Designing an antibody Fv against a GK1464-like domain protein

This site on a GK1464-like domain-containing protein from Bacillaceae poses a mixed chemical problem. Nonpolar side chains from a helix and a strand lie among glutamates, aspartates and glutamines, and a binder has to cover them while paying for the water it strips from their polar neighbours. Whether each change helps, hurts or preserves binding is judged by computation, and the structures too are computed rather than measured.

Target sequence: MDISSREEILNDLQRSFETYMNQFNLDDIGIYEEQGQGNTYYIGYTVKKDGRTYHIHTPYHQNEHGGFTSGKKEWTVEPDDPNKEDLSGYDDLESVLRDI

Starting Fv: VH: EVQLVQSGAEVKKPGSSVKVSCKASGYTFTIYYYHWVRQAPGQGLEWIGEINSDTNITNYNQKFKDRATLTVDKSTSTAYMELSSLRSEDTAVYYCARTDASRRLPLVEVIWGQGTLVTVSS VL: DIQMTQSPSSVSASVGDRVTITCKASQGVINFLAWYQQKPGKSPKLLIYAFHYLQSGVPSRFSDSGSGTDFTLTISSLQPEDFATYFCQQFFSYPFTFGGGTKVEIK

Folding the sequences together gives this model.
């Protein structure tokens, strides 16, 4: 498994901002980062499209030296709408962005 | 409704230590970060560090790493900041602040304590 | 450490004025930036955090823009309760540094 710093991961995600904004006609895009249980982090994007906000993320695990590794690349989309459920099982981010 | 209530003002001599408490009221299930921030009179805000309420993992501003100790007592829902080897320039209002585990993006909520004045004088 | 430079350090304004406060980071912080309001003798209050989220109870006259290194907070029509000191804070890289503040005073 490749080990990355938090800053490397975030900077890599930022490099795609303009491309995803234009390709998927997003209103806004930013980084999503949430700490979970047991040194698990959920990192990805927060996007706005057509007045709706979505949190799109994949899990990472932080080791004792502060480096991050990803396991299974599975993306989850979490609508910022209490009436909608999270959807997971996406193999790649572009599949999520096409569906929203 | 959740509030953070801090311990009262303290007057300290140079070279001593201070321990400020920050008690959360109300019931919570969520993992939190407790941050400590200080503000010297007439000055801006300075971040001291943070502690995760579940894992007890700390991150310190390097400026304070050798003198500051952050702890959490889960049984009393109380966070603590201890600052040792006090000097006159440590005179400030010390704030605790609490954020959810999603402390980066999106930030859901930030709750601040009322502040604790620590005065260091000879 | 990432230094946060706010300008102006103070501004005198009248009720109804548009006020713009800027914050510059010494390194890119992406959108990991928050804006706080602080009144004398009180704790800071979060107004807006990354991705333009207004906190509950914050009036819509508050807005922000920018990303990377250059950020602005705008008050579209200043109200009497808005006279306060405003701070930015980056939370991209430890330590999570604050700007020096901008005092908004009545003219």
């Amino acid at each position: 498994m490749d080990i990355s710093s938090r800053e490397e991961i975030l900077n890599d995600l930022q490099r795609s901002f303009e491309t995803y904004m234009n390709q998927f006609n997003l209103d806004d895009i930013g980084i999503y980062e949430e700490q979970g249980q047991g040194n698990t982090y959920y990192i990805g994007y927060t996007v706005k499209k057509d007045g709706r906000t979505y949190h799109i993320h994949t899990p990472y695990h932080q080791n004792e030296h502060g480096g991050f590794t990803s396991g299974k690349k599975e993306w989850t989309v979490e609508p910022d709408d209490p009436n909608k459920e999270d959807l997971s099982g996406y193999d790649d981010l572009e599949s999520v962005l096409r569906d929203i | 409704e959740v509030q953070l209530v801090q311990s009262g003002a303290e007057v300290k001599k140079p070279g001593s230590s201070v321990k400020v408490s920050c008690k959360a009221s109300g019931y919570t299930f969520t993992i939190y970060y407790y941050h400590w921030v200080r503000q010297a009179p007439g000055q801006g805000l300075e971040w001291i560090g943070e502690i995760n309420s579940d894992t007890n993992i700390t991150n310190y501003n390097q400026k304070f790493k050798d003198r500051a100790t952050l702890t959490v007592d889960k049984s009393t829902s109380t966070a603590y900041m201890e600052l040792s080897s006090l000097r006159s320039e440590d005179t400030a209002v010390y704030y605790c602040a609490r954020t959810d585990a999603s402390r980066r993006l999106p930030l859901v909520e930030v709750i601040w304590g009322q502040g604790t004045l620590v005065t260091v004088s000879s | 450490d990432i230094q946060m430079t706010q300008s102006p350090s103070s501004v005198s304004a009248s009720v109804g004025d548009r006020v713009t406060i800027t914050c510059k980071a010494s390194q890119g912080v992406i959108n990991f930036l928050a804006w706080y309001q602080q009144k004398p003798g009180k704790s800071p209050k979060l107004l807006i955090y990354a991705f333009h989220y207004l906190q509950s109870g914050v009036p819509s006259r508050f807005s922000d823009s920018g990303s990377g290194t250059d950020f602005t907070l705008t008050i579209s029509s200043l109200q009497p309760e808005d006279f306060a000191t405003y701070f930015c804070q980056q939370f991209f890289s430890y330590p999570f540094t604050f700007g020096g503040g901008t005092k908004v005073e009545i003219k």

Numbering runs sequentially along each chain, not by an antibody scheme. At the start, VL Ile30, Phe32 and Phe92 gather around target Leu10, while VL Phe51 rests on nearby strands. The VH loops mainly engage target Gln35, with further contacts at target Tyr32 and Gln37.

The mutant combining VL Ile30 to Gln and VL Phe91 to Glu is predicted to leave the Fv far less able to bind. In CDR-L1, Ile30 sits against target Leu10, Gln14, Phe17 and Ile31, while Phe91 in CDR-L3 only grazes target Arg6. The mutant cannot be placed reliably. Added polarity beside a nonpolar patch is a plausible cost, but the two changes cannot be separated. The starting design stays.

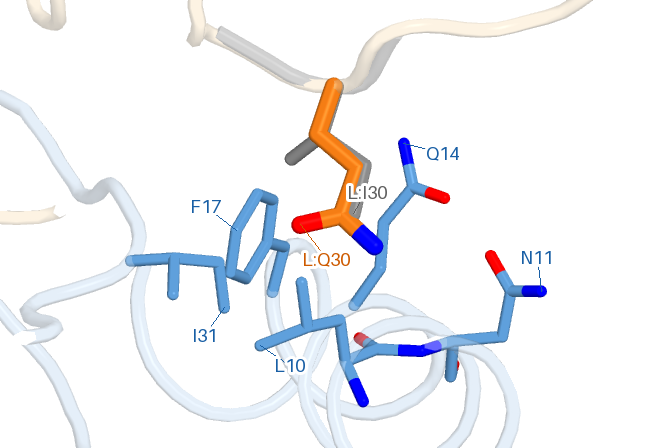
VL Ile30 to Gln, laid onto the earlier pose, with the old side chain gray, the new one orange and target Leu10, Gln14, Phe17 and Ile31 blue. In every panel, a dashed line is a polar contact in that particular model; the text follows the consensus of the predictions, so the two can differ.

In CDR-L3, VL Phe92 to Trp weakens predicted binding. The phenylalanine lies against target Glu7 and Leu10, and its backbone hydrogen-bonds to target Arg6. The larger indole may not fit along this helix, although the mutant's pose is too uncertain to show that. Phe92 is kept.

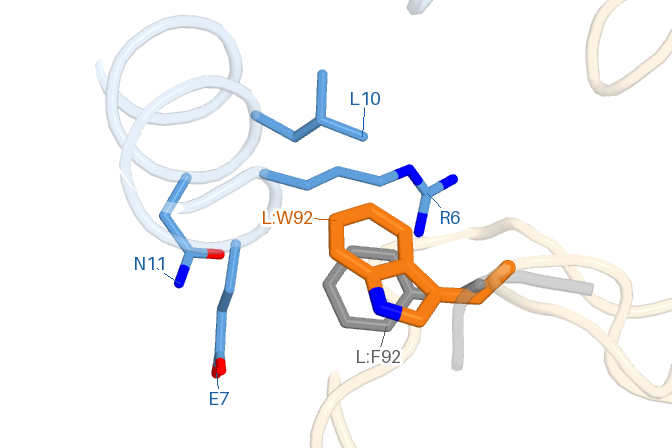
VL Phe92 to Trp beside target Arg6, Glu7, Leu10 and Asn11.

The modelled interaction of the VL Ile30 to His mutant loses strength against the best design so far. No dependable pose emerges, but a flat, polar imidazole probably covers target Leu10, Phe17 and Ile31 less well than a branched hydrocarbon. The change is dropped.

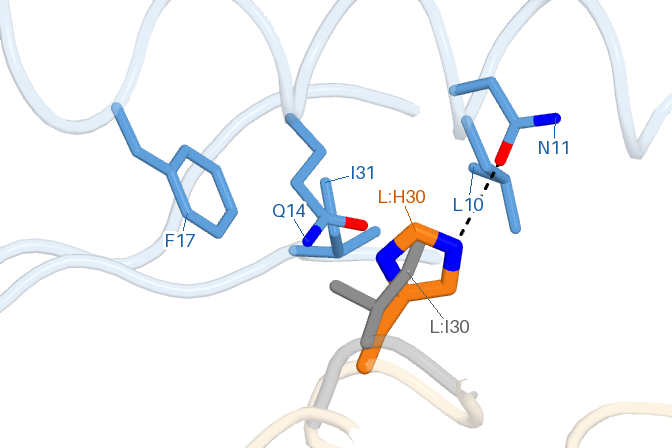
VL Ile30 to His beside target Leu10, Gln14, Phe17 and Ile31.

Change VH Ser102 to Arg and the Fv is expected to bind much like the best design so far. This CDR-H3 serine hardly reaches target Glu34, whereas arginine lies against it, though without a salt bridge. Meanwhile VH Ile31, VH Tyr33 and VL Ile30 lose packing against target Gln37, Gln35 and Ile31, respectively. Gain and losses may cancel, and serine stays.

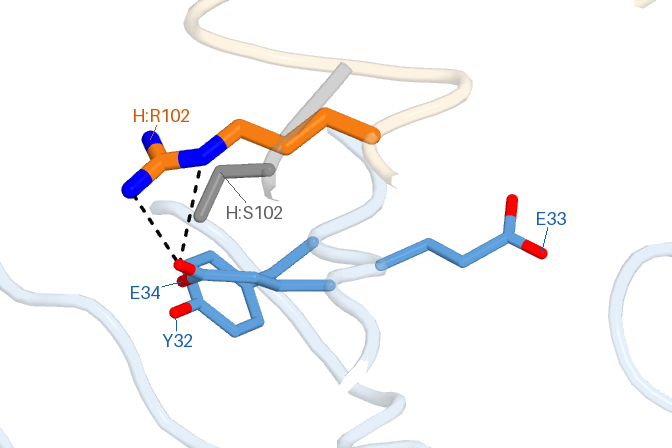
VH Ser102 to Arg beside target Tyr32, Glu33 and Glu34.

Honestly, the mutant with VH Asn52 to Tyr and VH Pro106 to Leu looks like a wash in the prediction. Position 52 in CDR-H2 trades a hydrogen bond to target Gln35 for packing against it. In CDR-H3, proline only brushes target His55, while leucine contacts target Tyr32, Thr46 and His55. VH Arg103 gains a salt bridge to target Glu78, and VH Ile31 leaves target Gln37. The added contacts bring no net benefit, so neither change is kept.

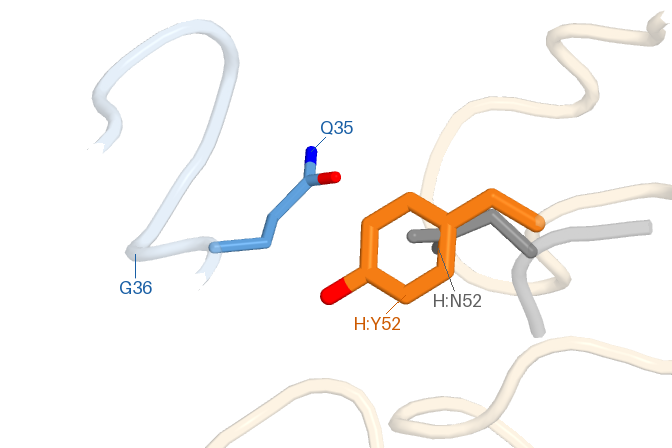
VH Asn52 to Tyr beside target Gln35 and Gly36.

Pairing VL Ile30 to Leu with VL Phe92 to Glu is predicted to leave the Fv much less able to bind. Both original residues touch target Leu10, and the mutant has no trustworthy pose. Glutamate replaces an aromatic ring with a negative charge near target Glu7, which suggests repulsion, but leucine's different branching could also matter. Both are discarded.

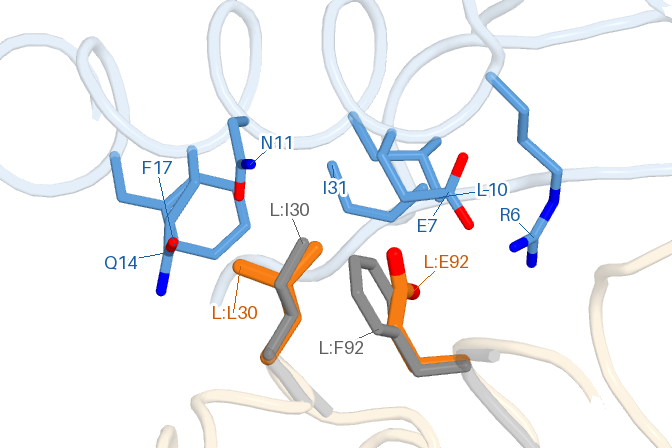
VL Ile30 to Leu and VL Phe92 to Glu, laid onto the earlier pose, near target Arg6, Glu7, Leu10 and Phe17.

In CDR-L1, VL Ile30 to Asp sharply weakens computed binding. The new contacts are uncertain, but a carboxylate against target Leu10, Phe17 and Ile31 would shed water with no countercharge from those residues. That may be why it fares even worse than histidine. Isoleucine stays.

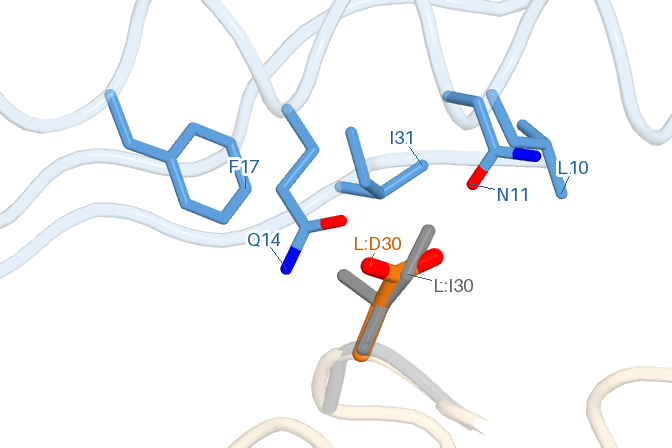
VL Ile30 to Asp, laid onto the earlier pose, near target Leu10, Gln14, Phe17 and Ile31.

With VH Tyr33 to Leu and VL Ile30 to Asn, the predicted interaction is weaker than that of the best design so far. Leucine in CDR-H1 still touches target Gln35 but cannot make tyrosine's hydrogen bond to it. The asparagine gains a hydrogen bond to target Gln14 and loses target Leu10. Packing of VH Ile31 on target Gln37 and VL Phe92 on target Glu7 also goes. Either change could be responsible, and neither is kept.

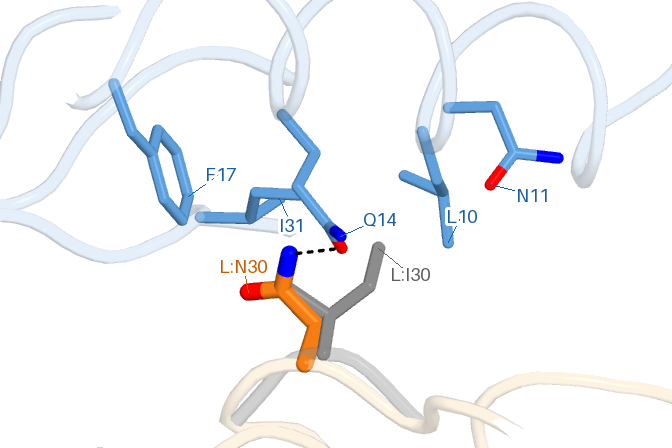
VL Ile30 to Asn beside target Leu10, Gln14, Phe17 and Ile31.

Change VH Tyr32 to His and VH Leu105 to Pro, and the Fv ends up a stronger predicted binder. In CDR-H1, the tyrosine has no steady contact and histidine just reaches target Gln35. In CDR-H3, proline gives up leucine's packing on target Tyr32 and only skims target Asp80, but neighbouring VH Arg104 gains a hydrogen bond to the backbone of target Pro79. Proline's restricted backbone may position the loop for that bond, though neither change is tested alone. Both are carried forward as the best design so far.

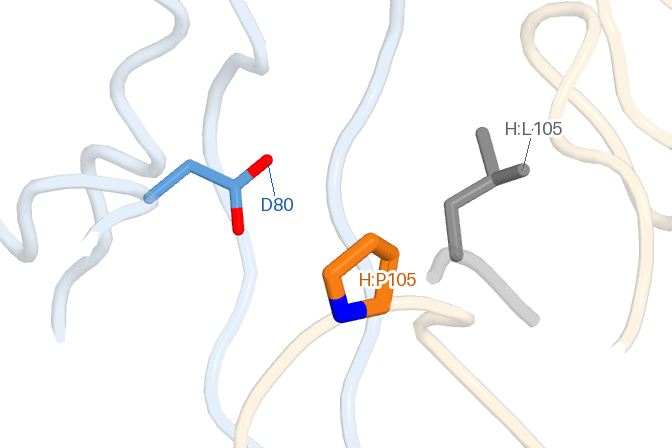
VH Leu105 to Pro near target Asp80, with the old binder laid onto the new pose.

Honestly, the VL Phe32 to Tyr mutant looks like a large step backward in the prediction. This CDR-L1 ring keeps its contacts with target Leu10 and Ile31, and its packing on target Glu33 becomes a hydrogen bond. VH Pro106 gains contact with target His55, while VH Arg104 loses its bond to target Pro79. These contacts do not explain so large a drop, though burying a hydroxyl may cost more than its bond repays. Phenylalanine stays.

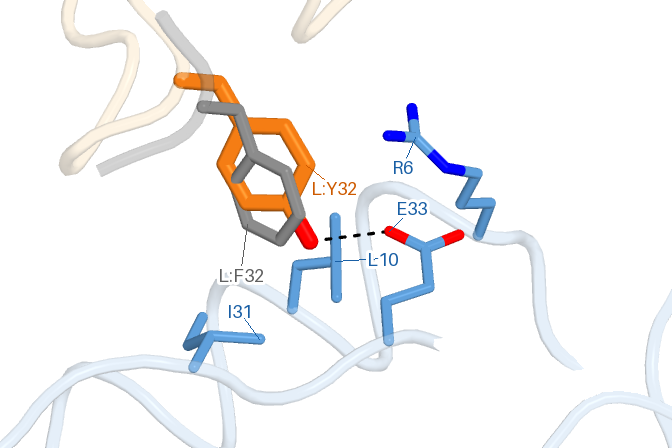
VL Phe32 to Tyr beside target Arg6, Leu10, Ile31 and Glu33.

The VL Phe51 to Leu mutant is expected to be less able to bind. The CDR-L2 ring spreads across target Asp28, Ile29, Gly30, Thr46 and Lys48, whereas leucine holds no steady contact, presumably lacking the reach and flat face. A new salt bridge from VH Arg104 to target Glu78 apparently does not compensate, and the change is dropped.

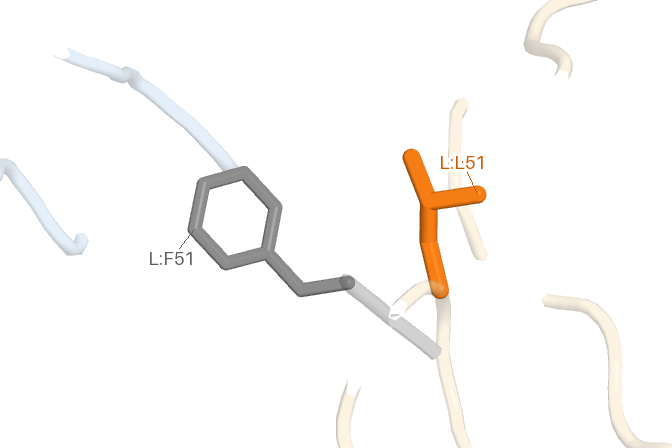
VL Phe51 to Leu, with the old binder laid onto the new pose and no target residue near enough to draw.

In CDR-H1, VH Ile31 to Gly together with VH His32 to Tyr weakens predicted binding. Glycine loses isoleucine's contact with target Gln37 and merely grazes target Gln35, as does either residue at VH 32. VH Thr55 comes off target Gly38, although VH Arg104 gains a salt bridge to target Glu78. Lost packing, a looser loop or the restored tyrosine could each contribute. Neither change is kept.

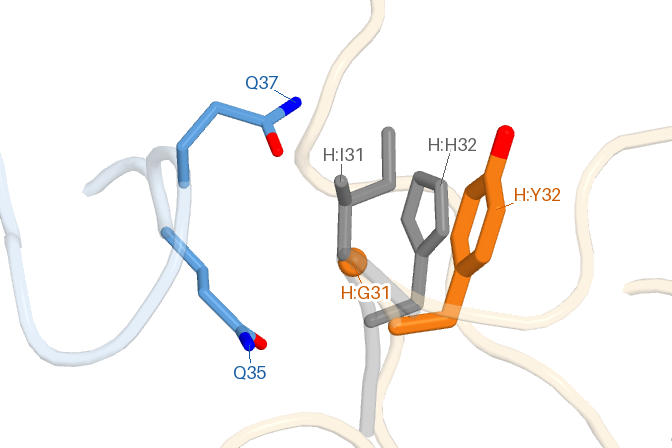
VH Ile31 to Gly and VH His32 to Tyr beside target Gln35 and Gln37.

The computed interaction of the mutant with VH Pro105 to Arg and VL Ile30 to His loses strength against the best design so far. Arginine, like proline, scarcely reaches target Asp80, and VH Arg104 loses its bond to target Pro79. Histidine hydrogen-bonds to target Asn11 and Gln14 but gives up target Leu10 and Phe17. Since histidine alone already fares worse, this says little about the arginine. Both are dropped.

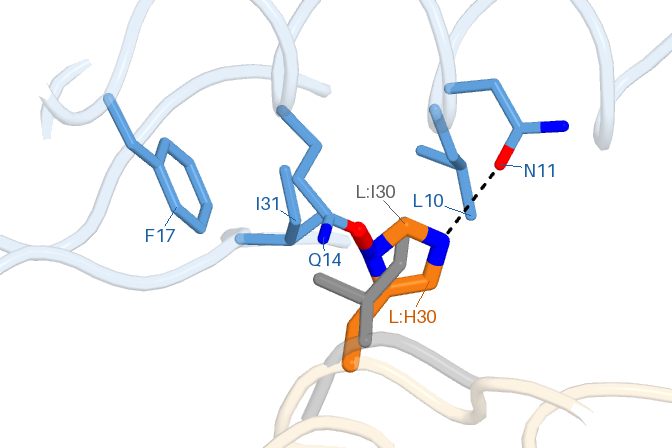
VL Ile30 to His among target Leu10, Asn11, Gln14, Phe17 and Ile31.

Change VL Ile30 to Thr and the Fv is predicted to bind about as well as the best design so far. Threonine keeps target Gln14, Phe17 and Ile31 but loses target Leu10. VH Thr55 also leaves target Gly38, and VL Phe92 leaves target Glu7. Threonine shares isoleucine's beta branch, which suggests that shape matters here alongside nonpolar character. With nothing gained, isoleucine stays.

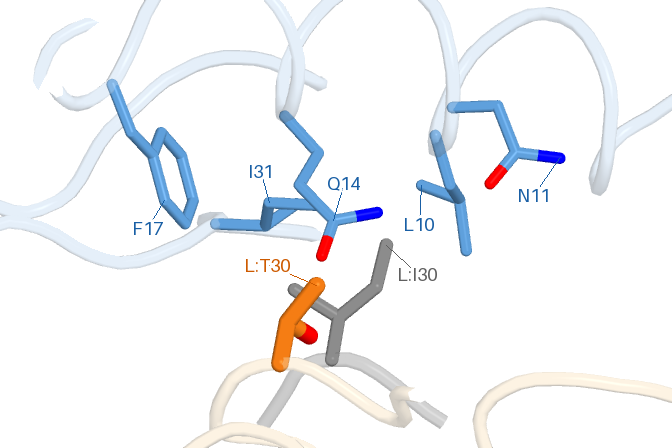
VL Ile30 to Thr beside target Leu10, Gln14, Phe17 and Ile31.

Honestly, the mutant with VH Asn52 to Thr and VL Phe32 to Ile looks like a step backward in the model. In the best design so far, VH Asn52 and Asp54 both hydrogen-bond to the backbone of target Gly38. Both bonds vanish, and threonine only brushes target Gln35. The new VL isoleucine retains target Ile31 but misses target Leu10 and Glu33. Both chains lose contacts, so the blame cannot be assigned, and neither change is kept.

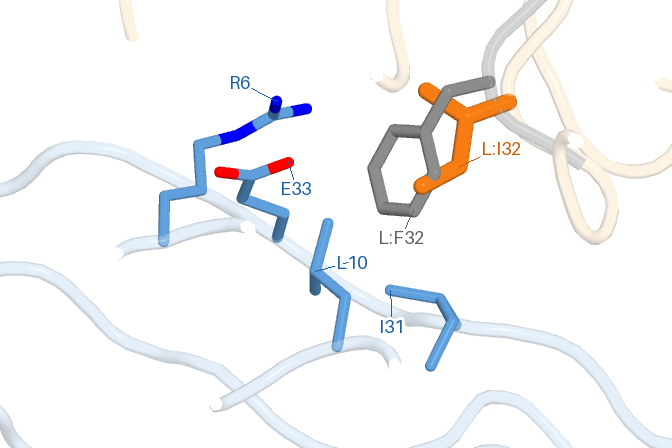
VL Phe32 to Ile beside target Arg6, Leu10, Ile31 and Glu33.

The VH Val108 to Asn mutant is predicted to leave the Fv about as able to bind as before. This CDR-H3 valine has no lasting contact, and asparagine only skims target Glu34 and Gln35, while VH Thr55 loses target Gly38. The position seems peripheral, and valine stays.

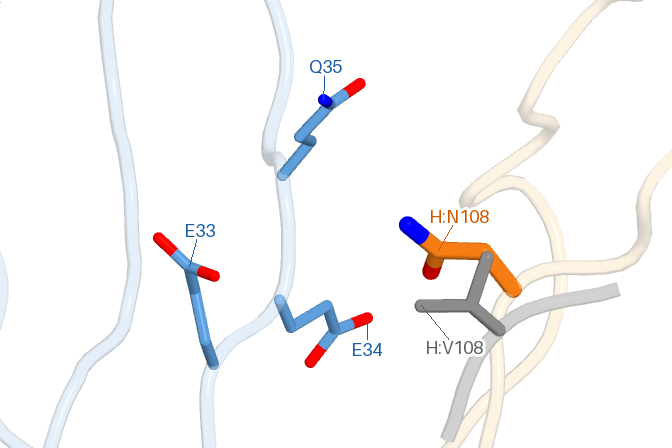
VH Val108 to Asn beside target Glu33, Glu34 and Gln35.

Across CDR-H2 and CDR-H3, VH Asn52 to Glu with VH Arg103 to Tyr greatly weakens predicted binding. Beforehand, the asparagine bonds to the backbone of target Gly38 and the arginine sits at the edge of target Glu78. The mutant's placement is unreliable. Adding a negative charge and removing a positive one probably suits this acidic surface poorly, but neither effect is isolated. Both are discarded.

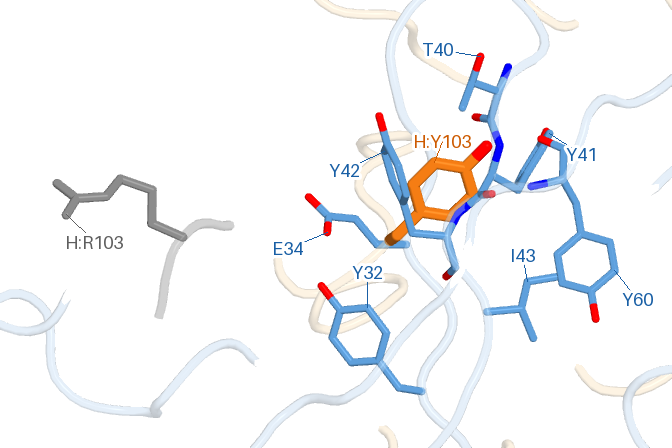
VH Arg103 to Tyr, laid onto the earlier pose, with target Tyr32, Glu34, Tyr41, Tyr42 and Tyr60.

The modelled interaction of the VH Tyr33 to Asn mutant gains strength over the best design so far. At this stage the tyrosine lies against target Gln35 and Tyr41, with its hydrogen bond going to Tyr41. Asparagine gives up those contacts and hydrogen-bonds to target Gln35. A compact amide may pair with that glutamine more comfortably than a bulky ring does. The change is kept.

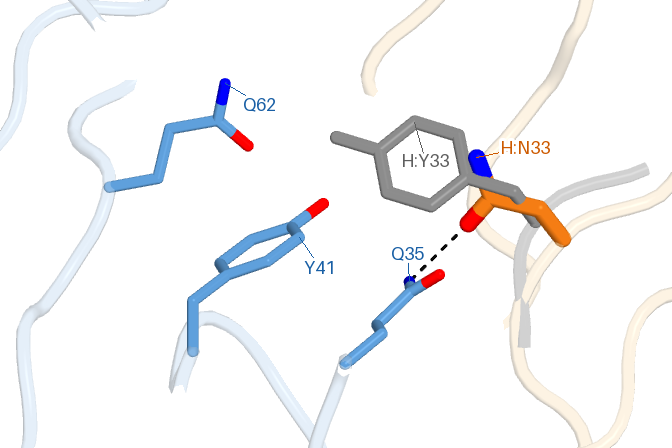
VH Tyr33 to Asn beside target Gln35, Tyr41 and Gln62.

The best design overall carries VH Tyr32 to His, VH Tyr33 to Asn and VH Leu105 to Pro, with VL unchanged. It is predicted to bind far better than the start, and its interface is modelled with moderate confidence.

Final Fv: VH: EVQLVQSGAEVKKPGSSVKVSCKASGYTFTIHNYHWVRQAPGQGLEWIGEINSDTNITNYNQKFKDRATLTVDKSTSTAYMELSSLRSEDTAVYYCARTDASRRPPLVEVIWGQGTLVTVSS VL: DIQMTQSPSSVSASVGDRVTITCKASQGVINFLAWYQQKPGKSPKLLIYAFHYLQSGVPSRFSDSGSGTDFTLTISSLQPEDFATYFCQQFFSYPFTFGGGTKVEIK

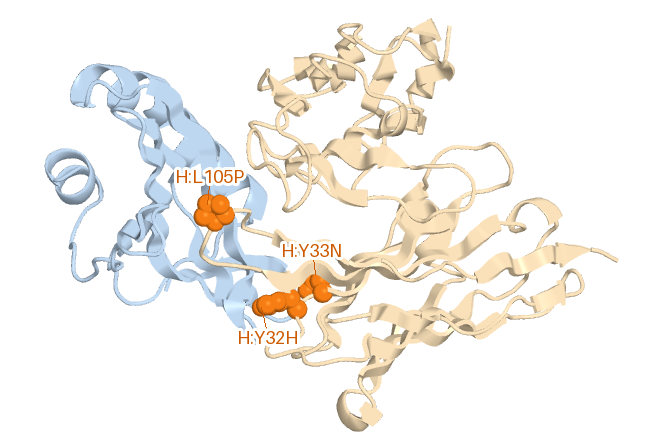
The final complex, with the target pale blue, the binder pale orange and side chains that differ from the start as orange spheres.

On VL, the predictions favor closely fitted, mostly nonpolar cover for target Leu10, Phe17 and Ile31. That means an uncharged, beta-branched residue at VL 30, either isoleucine or threonine, and phenylalanine at VL 32 and 92. They also prefer phenylalanine to leucine at VL 51, although that ring is not among the final model's main contacts. Hydrogen bonds border this patch, from VL Asn31 to the backbone of target Ile31 and from the CDR-L3 backbone to target Arg6.

On VH, they favor asparagine at 33 facing target Gln35, and His32 with Pro105 as a pair. In the final model, VH Asp54 and Thr55 hold the loop at target Gly38, and VH Pro105 and Leu107 cover target His55. VH Arg103 and Arg104 form salts bridges with target Glu78 and Asp86, respectively, and Arg104 also bonds to the backbone of target Pro79.

The predictions argue against aspartate or histidine at VL 30, tyrosine at VL 32 and tryptophan at VL 92. New glutamates also look risky, though they appear only in paired changes. An extra hydrogen bond or salt bridge is not enough to recommend a change, particularly one that disturbs the nonpolar contacts of VL.